The target is a bacterial type II toxin-antitoxin system RelE/ParE family toxin.

Target sequence: MHELIFTPQADADLREIENNPSQRNILKAVRKCLGLLETNLRHPSLETHEFRSLKGLNGEKVYEAYVQQKTPGAYRVFWYYGPERGMITIVAITPHP

Starting minibinder sequence: MRRKLLRPSKAQQVYFAFISFGAEPFPYADEHQEILRRGASDEVIREILDEFEKFLEKQGDKEKLERFRKFRDALLSQ

Modelled complex:
Amino acid sequence: MHELIFTPQADADLREIENNPSQRNILKAVRKCLGLLETNLRHPSLETHEFRSLKGLNGEKVYEAYVQQKTPGAYRVFWYYGPERGMITIVAITPHP
Amino acid sequence: MRRKLLRPSKAQQVYFAFISFGAEPFPYADEHQEILRRGASDEVIREILDEFEKFLEKQGDKEKLERFRKFRDALLSQ
């Protein structure tokens, strides 16, 4: 069980999806992914792996989780542990080519 | 319904932009991360953002570039 905290850009990413009626299915899948990150961070459907190209500012490992959905152009949720114990920071919610 | 929002420093916001707008393969990310970690002036932050903007311009995604420019302007006006 983790508390989610969002960067301003991750919040903007999610608001953009929320405000687009053509993206309702994507929104449902993103919300499910975020719910799993909050309640069961190790759930296999997240297919979590380290995003090794970048670290957080204090050296935090950055992870990406898959947004499970039928639509092409799979979305990813980028996150890291922190800033405090029991929290995870949601950095971005974006399609990843 | 309310999302808990991080209040990041300017340096943290630049870090997040590398992920949010260009993830891979911005070739200078490690060097920029070290500069930001040590503490960077507003002038150095602007130079980093200008380099990243040029990287995004080469990608040719006009919507992403427009969103980045809005982000950049907001960050630099803080």

None of these binders was made or assayed; all structures and effects on binding are predictions.

The first variant put two substitutions into the binder, L5S and F21L, and ranked lower than the starting design. L5, in the binder's N-terminal loop, had rested against target F6 and D11, while F21 in helix 1 had lain against target Q9. The variant could not be placed reliably on the target. Both substitutions removed nonpolar surface, and either may have been responsible.

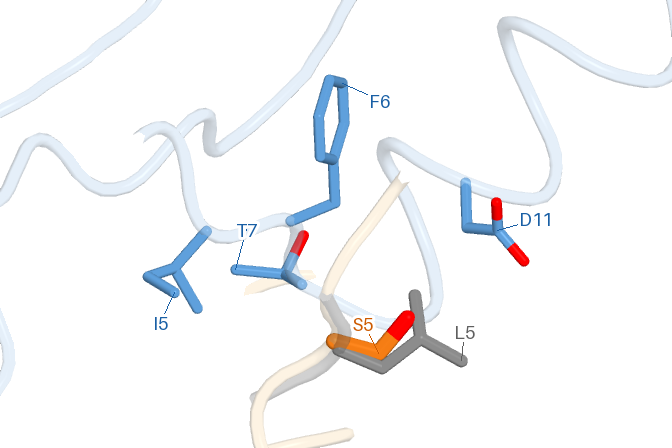
L5S near target I5, F6, T7 and D11, with the old side chain in gray, the new one in orange and target residues in blue. Dashes in these pictures mark polar contacts in a single prediction; the discussion ignores those that don't recur across predictions.

Next came E24R with Q33S, and the predicted effect was negative. In the binder loop after helix 1, E24 had touched target F51, whereas arginine lay against target S53. Q33 in helix 2 had contacted target L54 and hydrogen-bonded to the backbone of target K55. Serine, probably too short to reach, made no lasting contact.

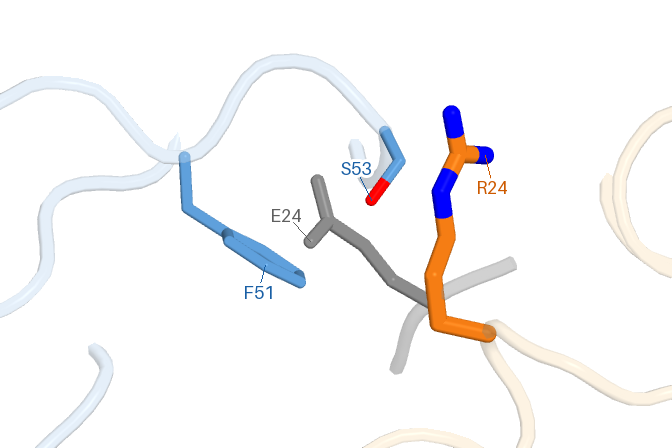
E24R beside target F51 and S53.

Pairing L5I with R72K left the ranking essentially unchanged. Isoleucine kept the contact with target D11 and exchanged target F6 for P8, suggesting that another nonpolar side chain of the same size could serve here. Position 72, in binder helix 4, did not engage the target with either residue. The starting design remained the running best.

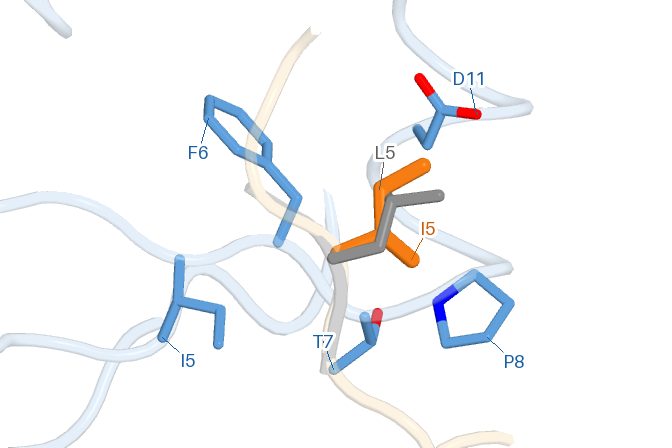
L5I among target I5, F6, T7, P8 and D11.

A variant with F16I and I19L, both in binder helix 1, ranked lower. F16 had sat against target T7, Y80 and V91, and I19 against the hydrophobic cluster of target L54, V62, F78 and V91. No dependable binding pose emerged afterward. Both replacements were still nonpolar, so size or shape probably mattered at one or both positions.

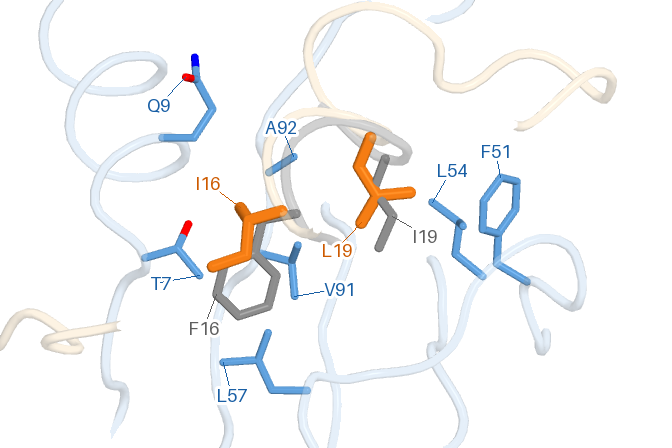
F16I and I19L with target T7, Q9, F51, L54, L57, V91 and A92.

For F21Y with A23L, the predicted effect was positive. Tyrosine kept the aromatic ring against target Q9 and added a hydrogen bond to it, a natural match for the amide of glutamine. Binder A23 had touched target F51; leucine lost that contact, while binder I19 picked it up. The hydrogen bond may have helped, but neither substitution was tried alone. Both passed into the running best.

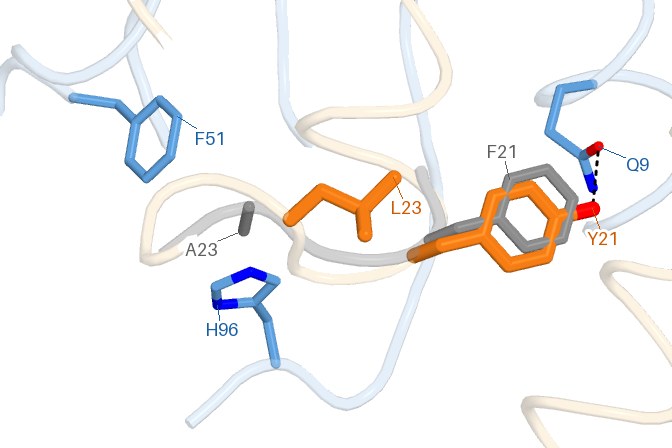
F21Y and A23L with target Q9, F51 and H96.

Y28R, on its own, ranked higher and was carried forward. Neither tyrosine nor arginine made a persistent target contact from this position, in the loop between binder helices 1 and 2. The contacts did not explain the gain, which may have come from a change in the loop's shape or charge.

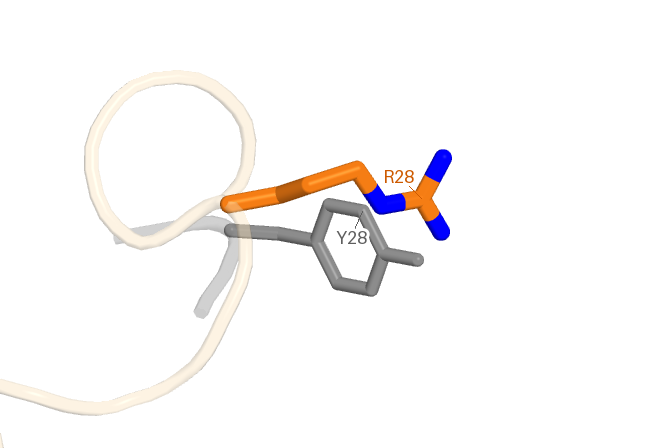
Y28R, with no target residue near enough to show.

Combining K4Y and R37W had a strongly negative predicted effect. Binder K4 had formed a salt bridge with target E3. Tyrosine preserved the backbone hydrogen bond to target F6 and the contact with target I5, but had no charge to offer. In binder helix 2, tryptophan spread over target G56, L57 and N58 while giving up arginine's hydrogen bond to the L57 backbone. Binder Y15 also lost touch with target K55 and L57. Aromatic bulk appeared to be a poor trade for these interactions.

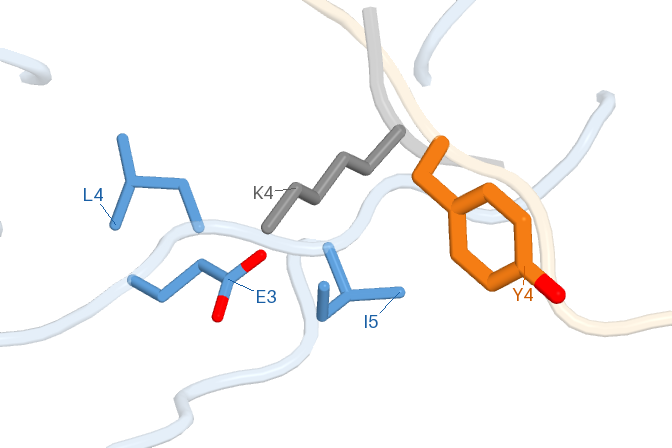
K4Y alongside target E3, L4 and I5.

With R3A and R37Y, the design ranked lower. Binder R3 had formed salt bridges with target D11 and E18 and lain against target F6 and L14; alanine reached only F6. Tyrosine at position 37 hydrogen-bonded to the target backbone at G56, L57 and G59. Those bonds, and relief from the like charge of nearby target R15, may have been too little to offset the lost salt bridges.

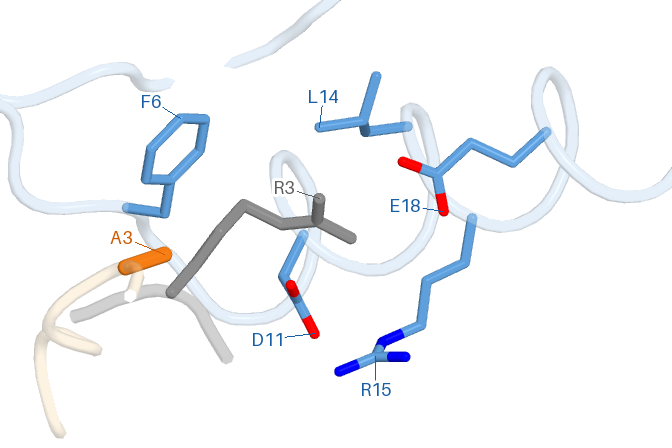
R3A with target F6, D11, L14, R15 and E18.

E47A and F55Q, both in binder helix 3, had a positive predicted effect and joined the running best. Neither position held a target contact before or after, but the interface shifted elsewhere. Binder S20 gained a hydrogen bond to target D13, and binder R67 a salt bridge with target E16. Binder I19 moved from target V91 to A92, binder F16 also left V91, and binder Y21 lost its hydrogen bond to target Q9. The pair may have acted indirectly, by altering how the helices sat together.

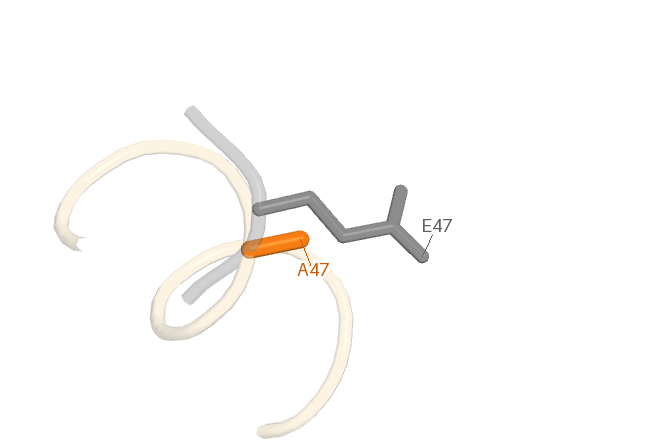
E47A, with no target residue in close range.

The variant carrying E24K and V44F ranked far lower. Binder E24 had been lying against target F51 and S53, and lysine held on to neither. Position 44 in helix 3 stayed off the interface, while the hydrogen bond from binder S20 to target D13 disappeared. Either the charge reversal or the extra bulk in helix 3 could have contributed.

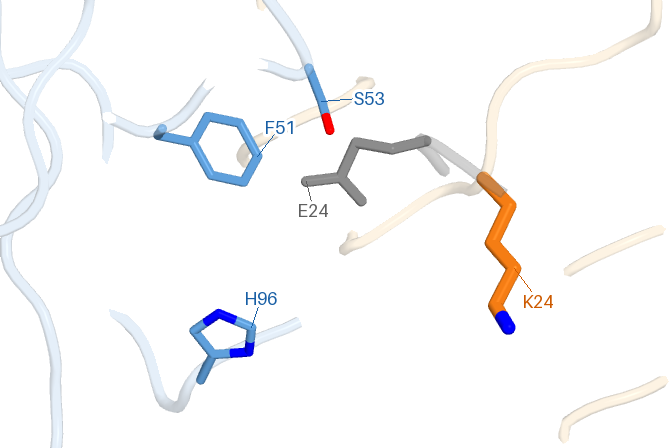
E24K near target F51, S53 and H96.

The predicted effect of Q12L alone was strongly negative. Q12, in binder helix 1, had touched target L57, and with leucine the binder no longer had a well-defined place on the target. A hydrophobic neighbor was thus no guarantee that a hydrophobic substitution would fit. Glutamine's polarity or shape may have mattered in a way that its contact did not reveal.

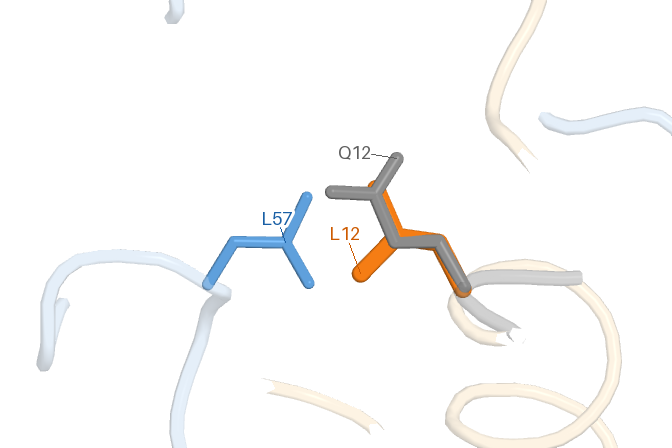
Q12L next to target L57.

P8V together with E24K ranked lower. Valine in the binder's N-terminal loop met target P8, just as proline had. Lysine lost target F51 and only grazed S53, and binder Q33 lost both its contact with target L54 and a hydrogen bond to the target S53 backbone. The losses suggested trouble around position 24, though P8V was never tried alone.

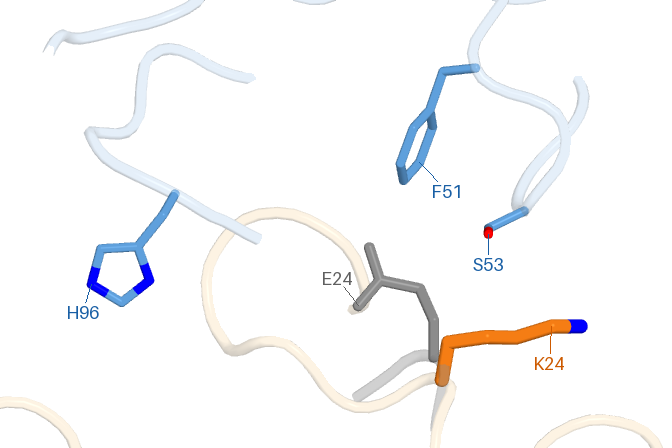
E24K shown with target F51, S53 and H96.

I48V, a trim of one methylene group in binder helix 3, ranked far lower. Neither residue had a stable contact with the target. Even so, binder I19, S20 and R67 lost their respective links to target A92, D13 and E16, the same ones that had appeared with E47A and F55Q. Isoleucine may have supported the helix arrangement that made them possible.

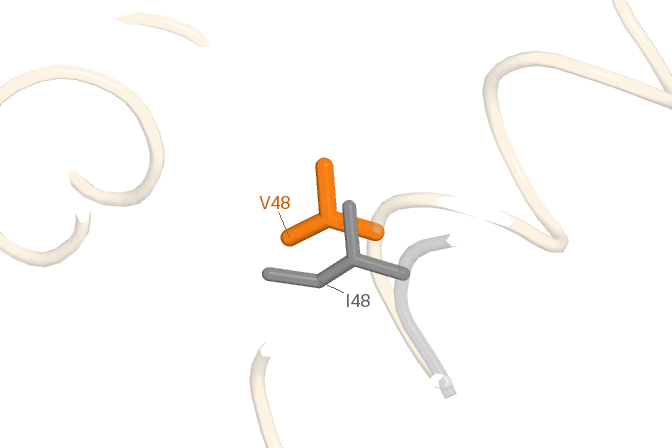
I48V, with no target residue close enough to draw.

When S41D accompanied I48V, the predicted effect was strongly negative. Position 41, in the loop before binder helix 3, remained off the interface, as did position 48. Binder S20 again lost its hydrogen bond to target D13, and binder E24 came away from target F51 and S53. I48V alone had caused a large drop, so all that could be said of aspartate was that it brought no rescue.

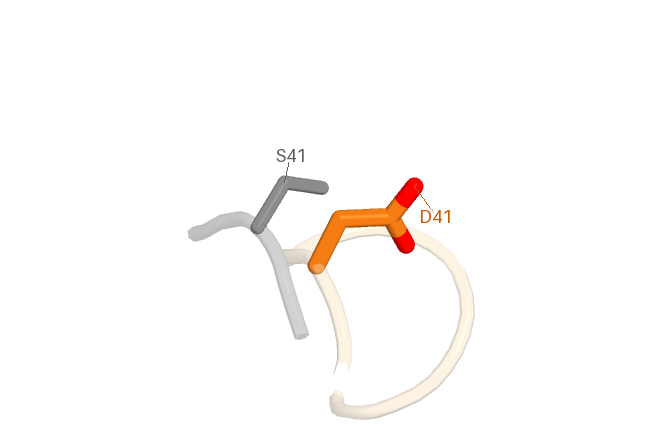
S41D, without any nearby target residue.

A variant combining P27V and D73E ranked far lower. Neither the loop position 27 nor position 73 in helix 4 engaged the target, before or after. Binder Y15 lost target L57, and binder Q33 lost its hydrogen bond to the target S53 backbone. Removing proline might have loosened the loop, but the contacts left the cause unclear.

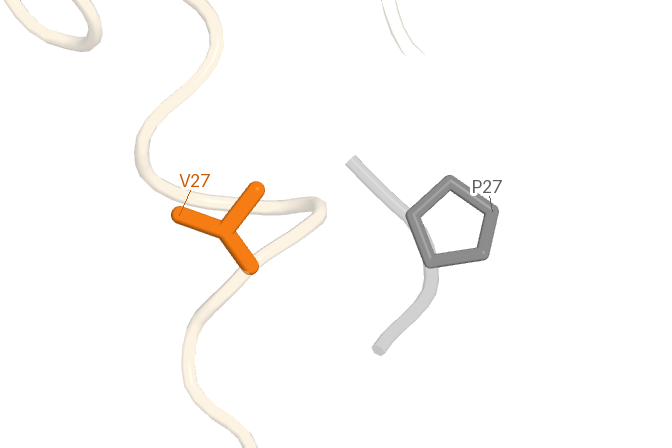
P27V, with the old binder laid onto the new pose and no target residue near enough to show.

Tried by itself, E24K had a strongly negative predicted effect. Glutamate's contacts with target F51 and S53 vanished, and this time no other substitution could share the blame. Since the earlier E24R variant had also ranked lower, a long, positively charged side chain seemed ill-suited here, although no salt bridge from E24 to the target accounted for that preference.

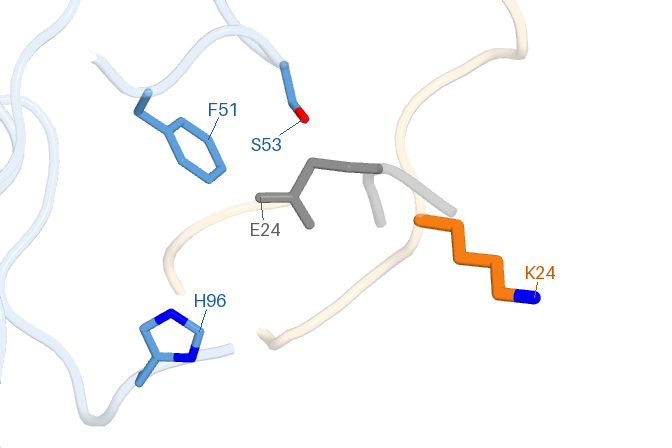
E24K and target F51, S53 and H96.

D30P, in binder helix 2, ranked far lower. Neither aspartate nor proline was in steady contact with the target, but nearby binder Q33 lost its hydrogen bond to the target S53 backbone. Proline lacks the backbone amide hydrogen used in helical hydrogen bonds, so it may have distorted the helix that presented Q33.

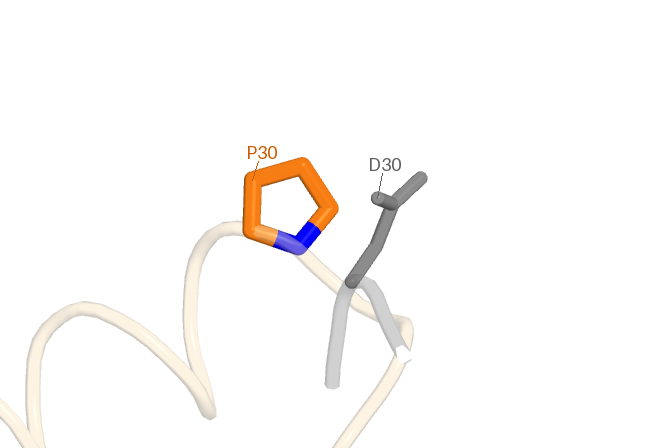
D30P, with the old binder overlaid on the new pose and no target residue in close range.

The best design overall carried F21Y, A23L, Y28R, E47A and F55Q. It ranked far higher than the starting design, and its interface was predicted with confidence.

Final sequence: MRRKLLRPSKAQQVYFAFISYGLEPFPRADEHQEILRRGASDEVIRAILDEFEKQLEKQGDKEKLERFRKFRDALLSQ

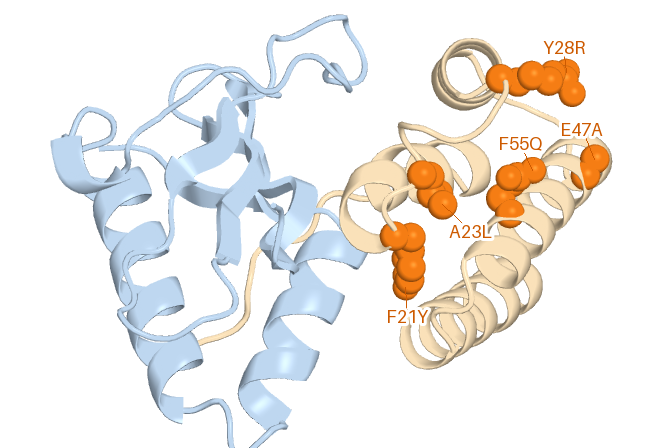
The whole final complex, with the target in pale blue, the binder in pale orange and side chains that differ from the start as orange spheres.

For this target, the predictions favored a binder whose N-terminal loop ran along the target strand at F6, held by backbone hydrogen bonds from positions 4 and 6. That loop did best with positive charges at R3 and K4, facing target D11, E18 and E3, and with leucine or isoleucine at position 5. In helix 1, the favored arrangement placed aromatic Y15, F16 and F18 and branched I19 on the hydrophobic surface around target F51, L54, L57, F78 and Y80, with glutamine kept at position 12. Around that patch, binder Y21 met target Q9, binder S20 and R67 supplied polar partners for target D13 and E16, and binder E24, Q33 and R37 lined the target loop from F51 to L57. Many of these preferences rested on paired substitutions or on modelled contacts alone.

The clearest things to avoid, each isolated by a single substitution, were leucine at binder position 12, lysine at 24, proline at 30 and valine at 48. Positions away from the interface mattered too: the predictions favored arginine at 28, the pairing of A47 with Q55, and leaving I48 in place.